# Side-chain swaps in an antibody against a LexA-family regulator

The starting antibody Fv covered a helix and neighbouring loops of a putative LexA family transcriptional regulator from unclassified Caudoviricetes. Its heavy chain lay mainly along the helix, which mixed hydrophobic and charged side chains, and its light chain mainly over the loops. All structures and binding changes here came from computer prediction, and none was measured in the lab.

Target: MQELTQSQQIVLDAIVLLWERQGYPPTQYEIAAETKKSPQATYFTIGILHKKGYIEKHKHKARSIRVMHTNGSENE

Starting Fv: VH: QVQLVQSGAEVKKPGSSVKVSCKASGYTFTSHSMHWVRQAPGQGLEWIGYIIPYYDETEYNQNFKDKATITADESTNTAYMELSSLRSEDTAFYFCARARIFLNYWGQGTTVTVSS VL: DIQLTQSPSSLSASVGDRVTMSCKSSQSLSFYDGFIIYLAWYQQKPGKAPKLLIYWADILESGVPSRFSGSGSGTDFTLTISSLQPEDIATYYCHQNSPGRTFGGGTKLEIK

Predicted complex (target, then binder):
Amino acid sequence: MQELTQSQQIVLDAIVLLWERQGYPPTQYEIAAETKKSPQATYFTIGILHKKGYIEKHKHKARSIRVMHTNGSENE
Amino acid sequence: QVQLVQSGAEVKKPGSSVKVSCKASGYTFTSHSMHWVRQAPGQGLEWIGYIIPYYDETEYNQNFKDKATITADESTNTAYMELSSLRSEDTAFYFCARARIFLNYWGQGTTVTVSS
Amino acid sequence: DIQLTQSPSSLSASVGDRVTMSCKSSQSLSFYDGFIIYLAWYQQKPGKAPKLLIYWADILESGVPSRFSGSGSGTDFTLTISSLQPEDIATYYCHQNSPGRTFGGGTKLEIK
């Protein structure tokens, strides 16, 4: 599993925390609001989280993010 | 290494209260919810509730709203569950479990026995 | 609340057997075209805490042997052990992660 930068970890934590609070996946705009980052920067970071295997997502669908319980072994 | 260590077994009289602790290590305590689950002797698992330390927010199973109080202390990375007005049917194993959406790390369990 | 019904309540099988057990939900646990399925499986050995086996209905938790698998969607879910081992003696619980956060009643697995 590739390490996350502090900025990337903040976004991943926001996805989990928002989900735990509301009971369903957050949108990128909700994540951006939670982390106080632009929607564009948030979208880019979500892409990195996906590439590194921390989340799975459906392209072009709202709320289609799910968190993976990996330490890298499953996705590499 | 994620680790959840719970306080030791408790023997209590009916009508009293008990506070079980769950000390977390190996992860950022505030970044995950902490759940409590009970298991009466010979029975299945029953979800009690959780706390999200980052938001200081709790949610409870309706059956436990007047029984359980869940708190967290961020300075010691410890979650607590207090059970009030204990009755014999509160005799059970009580587990803490950390979630990353699903309950992927569990404490060893704490036996609470309520007897006269 | 969403009710989870596990069957059978107990099961006896021989080492090497393929074992299946069922979890049925009173409401669909599948959302977003089946991408999000609020169903997990836990293994519990006597005197021990439960251990997560399967999440999102069919994703194997890290460190869990590959003989375990999950399947299903909507309301019907199955846990399968492809070749039963002695250390698989346990009670297996399904768990739904939507409001109510209900556990099934469990399937107790024994070796003949």

Antibody residues carry H: or L: for heavy or light chain, and target residues have no prefix. Numbering is sequential along each chain. Each variant was compared with the parent sequence, the best design up to that point.

## Tyrosine in place of H:Arg100

This CDR-H3 arginine lay against Val67 and His69, with a backbone hydrogen bond to His69. The swap was predicted to strengthen binding and entered the parent sequence.

Tyrosine still touched both residues, added Leu12, Val16, Thr70 and Gly72, and hydrogen-bonded to Asp13. An aromatic ring probably suited this partly hydrophobic patch better than a flexible, charged side chain.

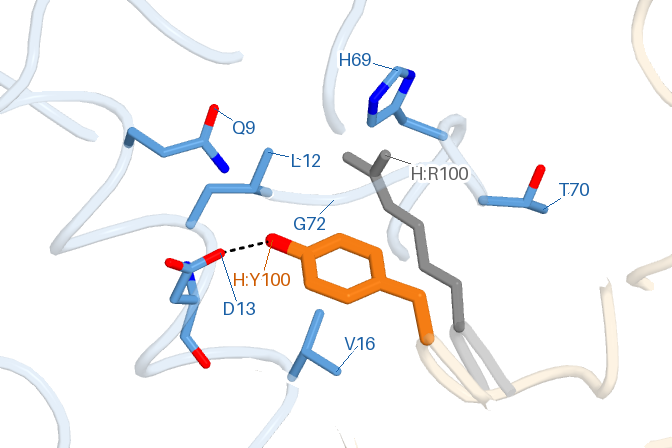
Tyrosine (new, orange) in place of H:Arg100 (old, gray), with target residues in blue, including Asp13, Val16 and His69. Each close-up shows one of several predicted models, with close polar atoms joined by dashes; some don't hold up in repeat predictions, and the text doesn't count them.

## Glycine in place of H:Ser31, proline in place of L:Tyr38, leucine in place of L:Tyr55

H:Ser31 touched Asp13. L:Tyr38 hydrogen-bonded to Trp19 and the Gly23 backbone, while the framework residue L:Tyr55 contacted Met68 and Thr70, bonding to the Met68 backbone. The modelled interface deteriorated, and the swaps were dropped.

All three replacements only grazed the target. Losing so much contact at once probably explained the result, though no single swap could be blamed.

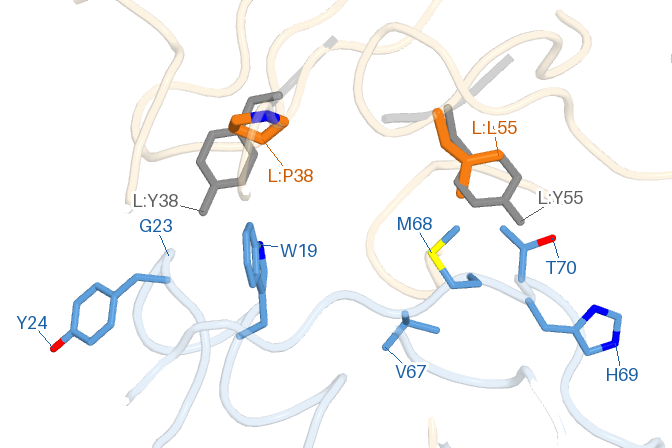
Proline in place of L:Tyr38 and leucine in place of L:Tyr55, shown with Trp19, Gly23, Met68 and Thr70.

## Tryptophan in place of H:Tyr55

In CDR-H2, this tyrosine rested on Leu17, Arg21 and Glu34 and hydrogen-bonded to Glu34. Predicted binding weakened, so tyrosine stayed.

Tryptophan additionally reached Leu18 but lost the bond to Glu34, which H:Tyr54 picked up. The contacts offered no clear explanation for the decline.

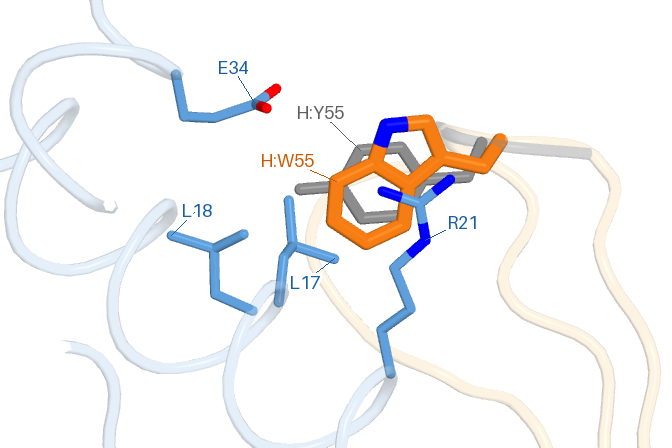
Tryptophan in place of H:Tyr55, shown with Leu17, Leu18, Arg21 and Glu34.

## Serine in place of H:Thr30

This CDR-H1 threonine only brushed Leu17. Serine was predicted to weaken binding and was not kept.

It was just as peripheral, but neighbouring H:Ser31 lost contact with Asp13. Threonine's methyl group may have helped position the loop.

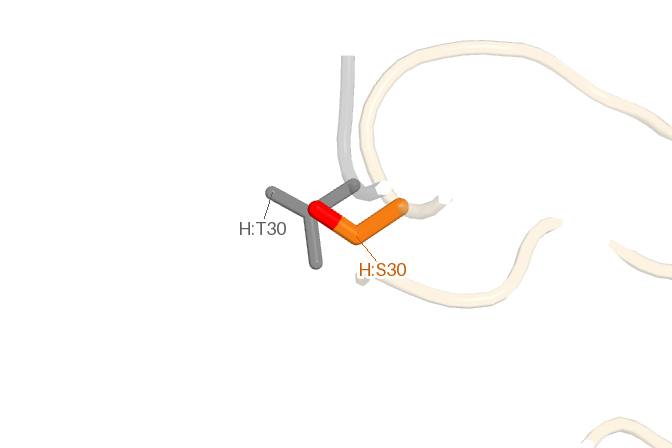
Serine in place of H:Thr30, with no target residue near enough to be drawn.

## Arginine in place of H:His32, valine in place of L:Ile59, arginine in place of L:Ser62

H:His32 skimmed the helix and the target's C-terminal tail, L:Ile59 touched Met68, and L:Ser62 had no lasting partner. The modelled interface improved, and all three swaps joined the parent sequence.

H:Arg32 formed a salt bridge with Asp13 and lay against Val16. L:Arg62 paired with Glu76, touched His69, and hydrogen-bonded to Ser73 and the Thr70 backbone. L:Val59 retained Met68. Long cationic side chains reaching acidic groups offered a plausible explanation, but the contributions were not separated.

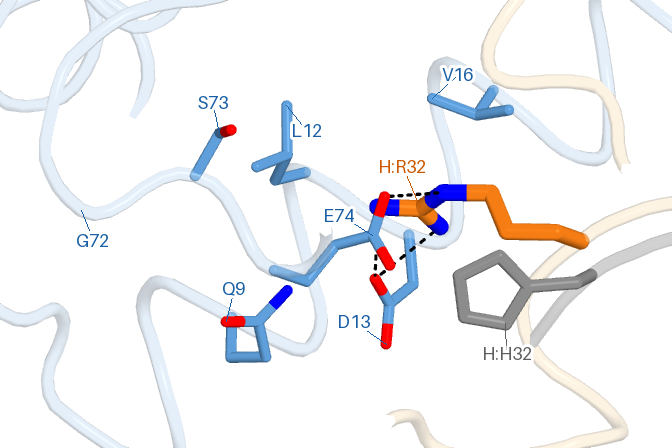
Arginine in place of H:His32, shown with Asp13, Val16 and Glu74.

## Methionine in place of H:Ile52, asparagine in place of H:Arg98, leucine in place of L:Phe35

H:Ile52 contacted Glu20 and Arg21, and H:Arg98 touched Asn75. L:Phe35, in CDR-L1, covered Glu56 to His58 and Ser64 to Arg66, with a backbone bond to Arg66. This variant was set aside after predicted binding weakened.

Methionine added Leu17, asparagine had no stable contact, and leucine touched only His58 and Lys61. The loss of a flat ring spanning two target segments was a likely contributor.

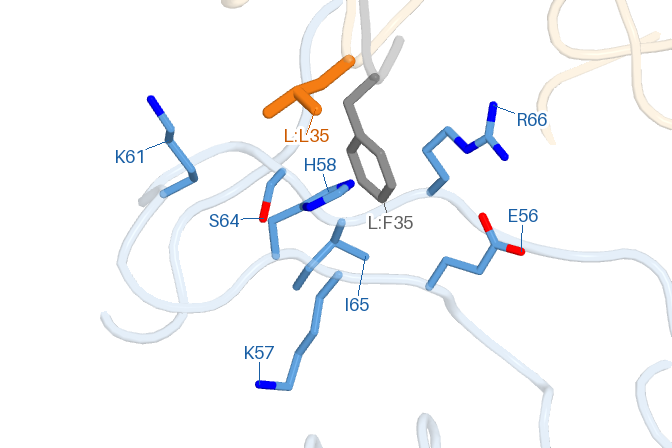
Leucine in place of L:Phe35, shown with Glu56, His58, Lys61 and Arg66.

## Tyrosine in place of H:Ser31, threonine in place of H:Arg32, valine in place of H:Ser33

These neighbours held the helix: H:Ser31 touched Asp13, H:Arg32 engaged Asp13 and Val16, and H:Ser33 hydrogen-bonded to Glu20. The modelled interface deteriorated sharply, and the parent sequence stood.

Tyrosine settled on Leu17, threonine hardly reached the target, and valine met Glu20 without a hydrogen bond. H:Tyr50 also lost its bond to the Glu20 backbone. Depriving both acidic residues of polar partners was probably costly.

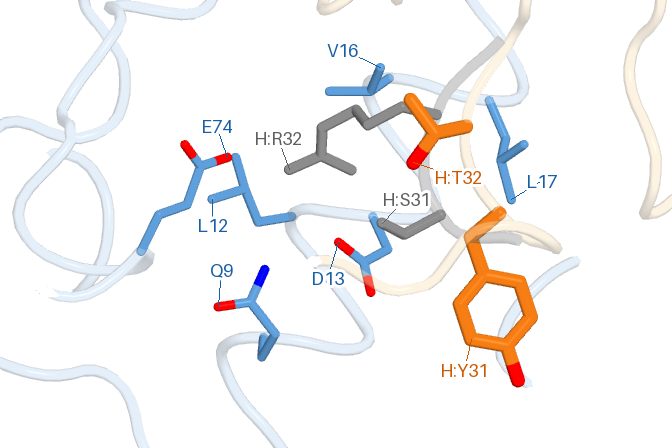
Tyrosine in place of H:Ser31 and threonine in place of H:Arg32, shown with Asp13, Val16 and Leu17.

## Tryptophan in place of H:Arg32, asparagine in place of H:His35, phenylalanine in place of L:Tyr38

H:Arg32 paired with Asp13, H:His35 grazed Glu20, and L:Tyr38 bonded to Trp19 and Gly23. The combination was predicted to weaken binding greatly and was discarded.

Tryptophan only skimmed Asp13 and Leu17, and asparagine found no partner. Phenylalanine stayed against Trp19 but lacked the hydroxyl for hydrogen bonding. H:Ser31 gained a bond to Asp13, yet this apparently could not offset the combined losses, which included the salt bridge.

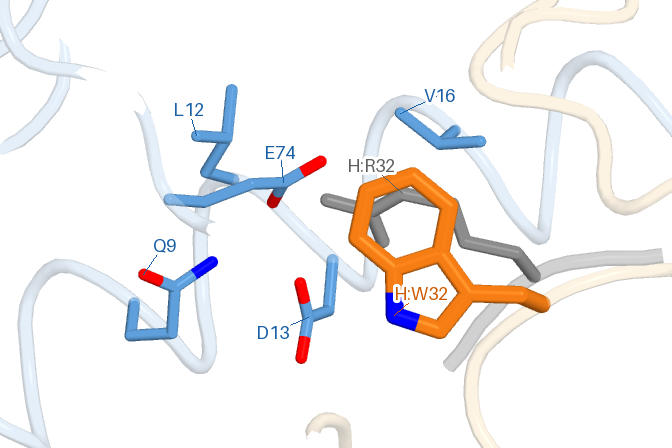
Tryptophan in place of H:Arg32, shown with Leu12, Asp13 and Val16.

## Tryptophan in place of H:Tyr55, tryptophan in place of L:Phe35, threonine in place of L:Tyr38

H:Tyr55 bonded to Glu34, L:Phe35 spanned the Glu56 and Arg66 segments, and L:Tyr38 bonded to Trp19 and Gly23. Together the swaps were predicted to strengthen binding, and the variant became the parent sequence.

L:Trp35 kept most of phenylalanine's contacts and added a hydrogen bond to the Ser64 backbone, something a phenyl ring cannot donate. L:Thr38 touched Trp19 without tyrosine's bonds, so these appeared dispensable here. H:Trp55 reached Leu18, and H:Arg32 and H:Arg98 engaged Glu76. Since H:Trp55 alone had been unfavorable, the gain may have come from the light-chain swaps or from the combination.

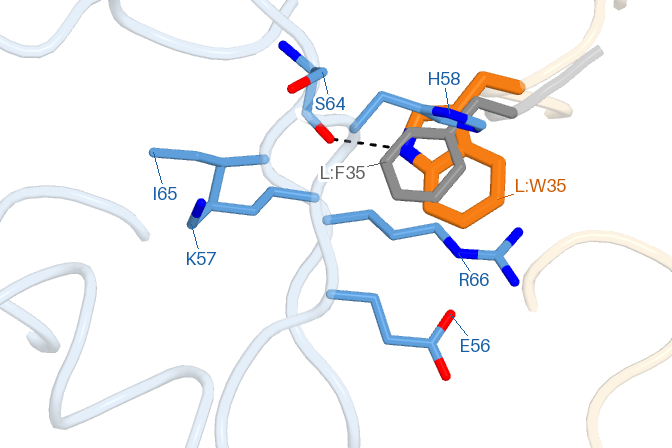
Tryptophan in place of L:Phe35, shown with Glu56, His58, Ser64 and Arg66.

## Tyrosine in place of H:Arg32, arginine in place of H:Tyr54, arginine in place of H:Tyr100

H:Arg32 engaged Asp13, Val16 and Glu76, H:Tyr54 rested on Leu17, and H:Tyr100 contacted Val16, Val67, His69 and Glu76. The modelled interface deteriorated, and none of the swaps was retained.

H:Tyr32 made only glancing contacts, while H:Arg54 paired with Asp13 and H:Arg100 with Glu74. Salt bridges from new positions apparently did not substitute for the earlier arrangement.

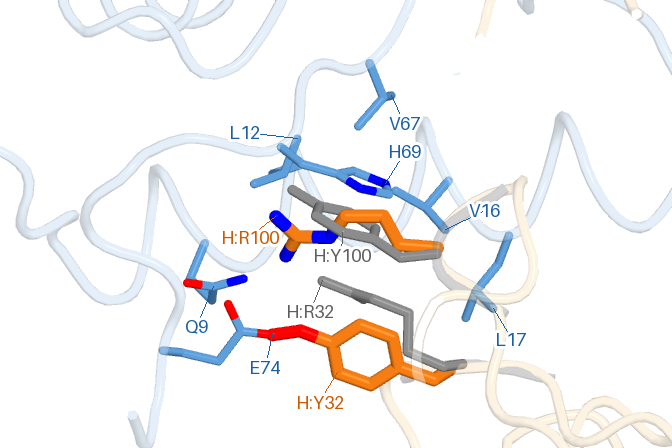
Tyrosine in place of H:Arg32 and arginine in place of H:Tyr100, shown with Val16, Val67, His69 and Glu74.

## Lysine in place of H:Tyr54, tyrosine in place of H:Trp55, serine in place of L:Arg62

Both aromatics lay on Leu17, with H:Trp55 also covering Leu18, Arg21 and Glu34. L:Arg62 contacted His69, Thr70 and Glu76. Predicted binding was essentially unchanged, as was the parent sequence.

Lysine kept Leu17 and formed a salt bridge with Glu34, to which tyrosine also hydrogen-bonded. Serine largely lost touch with the tail. Gains and losses may have cancelled, or each may have been small.

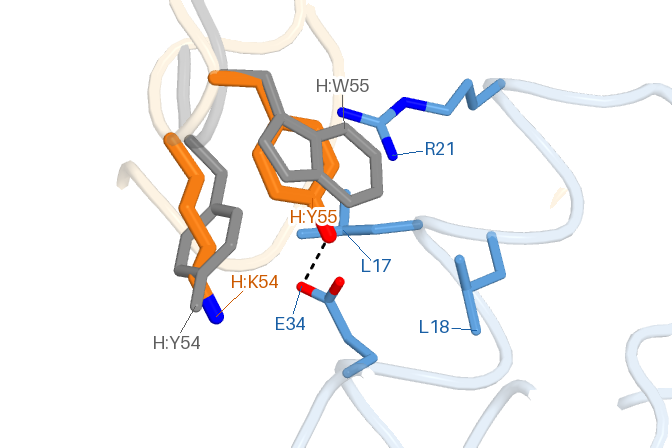
Lysine in place of H:Tyr54 and tyrosine in place of H:Trp55, shown with Leu17, Leu18, Arg21 and Glu34.

## Arginine in place of H:Ser31, glycine in place of H:Tyr50, aspartate in place of L:Tyr55

H:Ser31 touched Asp13, while H:Tyr50 and L:Tyr55 bonded to the backbones of Glu20 and His69, respectively. The swaps were predicted to weaken binding and went no further.

Arginine touched Asp13 without forming a salt bridge, aspartate bonded to His69, and glycine had no contact. Removing the ring and hydroxyl beside Glu20 was one plausible cost.

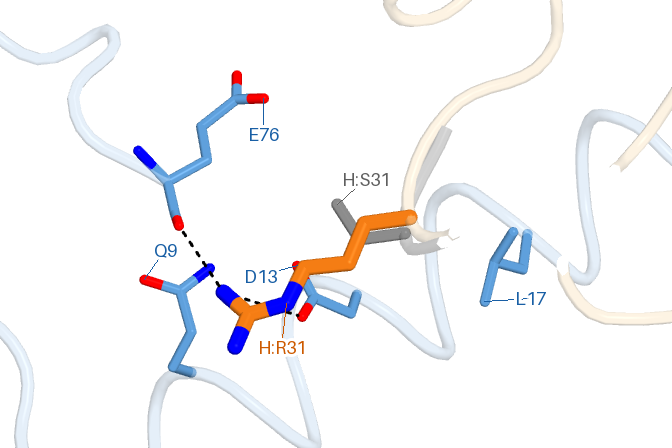
Arginine in place of H:Ser31, shown with Gln9, Asp13 and Leu17.

## Serine in place of L:Arg62

This CDR-L2 arginine touched His69, bonded to the Thr70 backbone and paired with Glu76. The modelled interface held steady, and the parent sequence kept arginine.

Serine only brushed His69 to Asn71, so arginine's contacts seemed to add little in this background, perhaps because the tail was flexible and exposed. That hinted at H:Arg32 as the more useful of the two arginines introduced together.

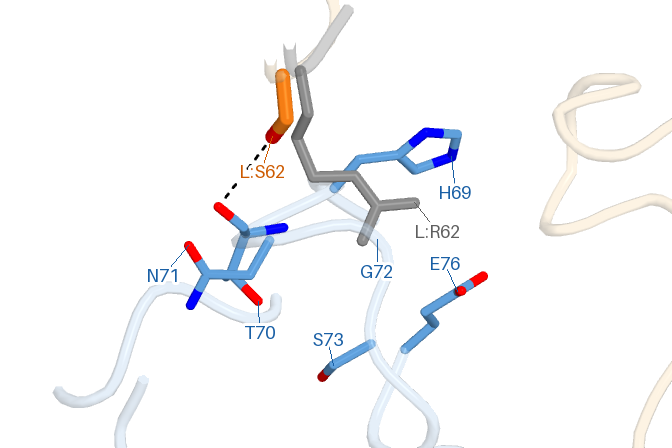
Serine in place of L:Arg62, shown with His69, Thr70 and Glu76.

## Valine in place of H:Ile52, serine in place of H:Arg98, histidine in place of L:Ser98

H:Ile52 lay against Glu20 and Arg21, H:Arg98 paired with Glu76, and L:Ser98 in CDR-L3 bonded to the Gly23 backbone. Binding was predicted to weaken, so the swaps were dropped.

Histidine preserved the Gly23 bond, but the shorter valine and serine lost most or all contact. H:Arg32 also let go of Asp13 and Val16, suggesting that part of the cost was indirect.

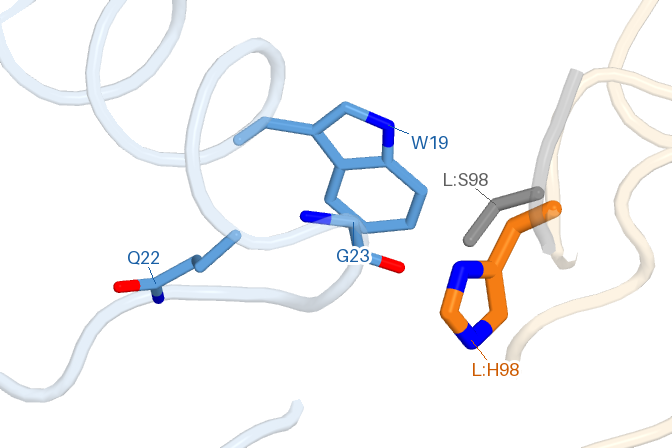
Histidine in place of L:Ser98, shown with Trp19, Gln22 and Gly23.

## Aspartate in place of L:Glu61

This glutamate lay against His69 and hydrogen-bonded to it. Shortening it made no appreciable difference to predicted binding, and the swap was not adopted.

Aspartate kept the bond with less surface contact, while Glu76 exchanged its salt bridge with L:Arg62 for one with H:Arg32. Either carboxylate length seemed adequate.

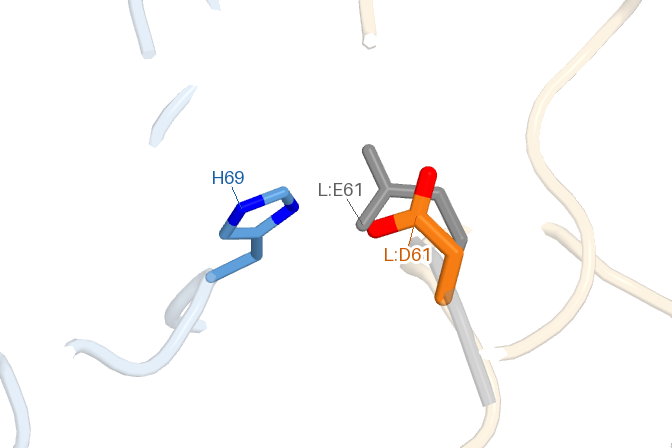
Aspartate in place of L:Glu61, shown with His69.

## Serine in place of H:Arg32, aspartate in place of H:Tyr54, leucine in place of L:Arg62

The arginines both reached Glu76, H:Arg32 also held Asp13 and Val16, and H:Tyr54 covered Leu17. The modelled interface deteriorated, leaving the parent sequence as it was.

Serine and leucine scarcely met the target, and aspartate sat near the like-charged Glu34. Removing positive charge while adding negative charge probably suited this acidic surface poorly.

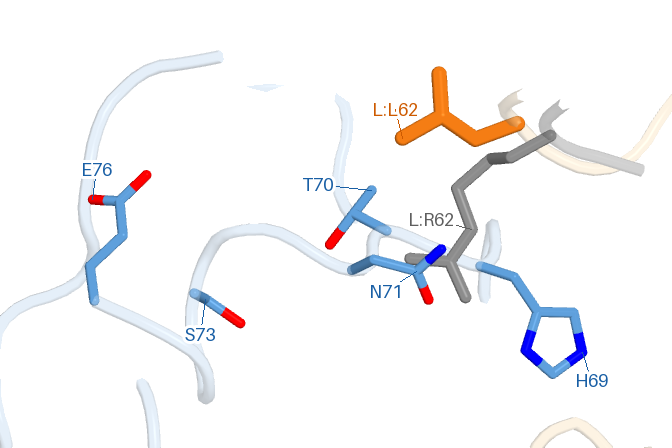
Leucine in place of L:Arg62, shown with His69, Thr70, Asn71 and Glu76.

## Leucine in place of H:Asn104

This CDR-H3 asparagine touched His69 and hydrogen-bonded to Glu76. Predicted binding stayed about level, and asparagine remained.

Leucine kept His69 but lost the bond, and H:Arg98 also released Glu76. Again, individual links to the tail appeared expendable.

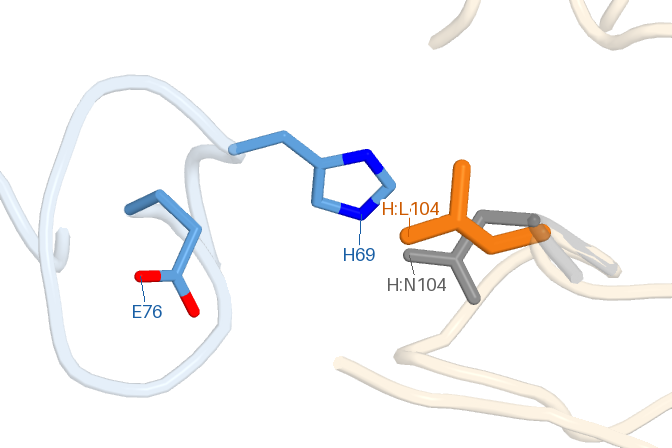
Leucine in place of H:Asn104, shown with His69 and Glu76.

## What the predictions favored

The best design carried H:Arg32, H:Trp55, H:Tyr100, L:Trp35, L:Thr38, L:Val59 and L:Arg62. Its modelled interface was confidently predicted and greatly improved over the start.

Final Fv: VH: QVQLVQSGAEVKKPGSSVKVSCKASGYTFTSRSMHWVRQAPGQGLEWIGYIIPYWDETEYNQNFKDKATITADESTNTAYMELSSLRSEDTAFYFCARAYIFLNYWGQGTTVTVSS VL: DIQLTQSPSSLSASVGDRVTMSCKSSQSLSFYDGWIITLAWYQQKPGKAPKLLIYWADVLERGVPSRFSGSGSGTDFTLTISSLQPEDIATYYCHQNSPGRTFGGGTKLEIK

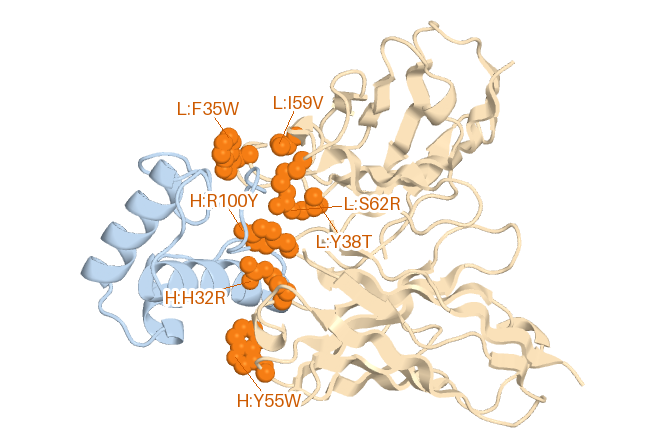
The final complex, with the target pale blue, the binder pale orange and side chains differing from the start as orange spheres.

Along the helix, the predictions favored a long cationic side chain at H:32 for Asp13 and Val16. Every variant replacing that arginine fared worse, although each included other swaps. They also favored tyrosine at H:100 over Val16, Val67 and His69, the only gain traced to a single swap. Glu20 kept hydrogen bonds from H:Ser33, H:Tyr50 and the H:Ile101 backbone, and Arg21 paired with H:Glu57.

Over the loops, the preference was for a large aromatic at L:35, with L:Trp56 against Trp19 and Arg66. There was more latitude at L:61, L:62 and H:104, and either tyrosine or tryptophan could serve at H:55, depending on context.

The predictions argued against trimming H:Thr30 and, less directly, against stripping polar partners from Asp13 and Glu20, shrinking L:35 or H:50, or placing an acid near Glu34. They gave little reason to chase extra contacts with Glu76.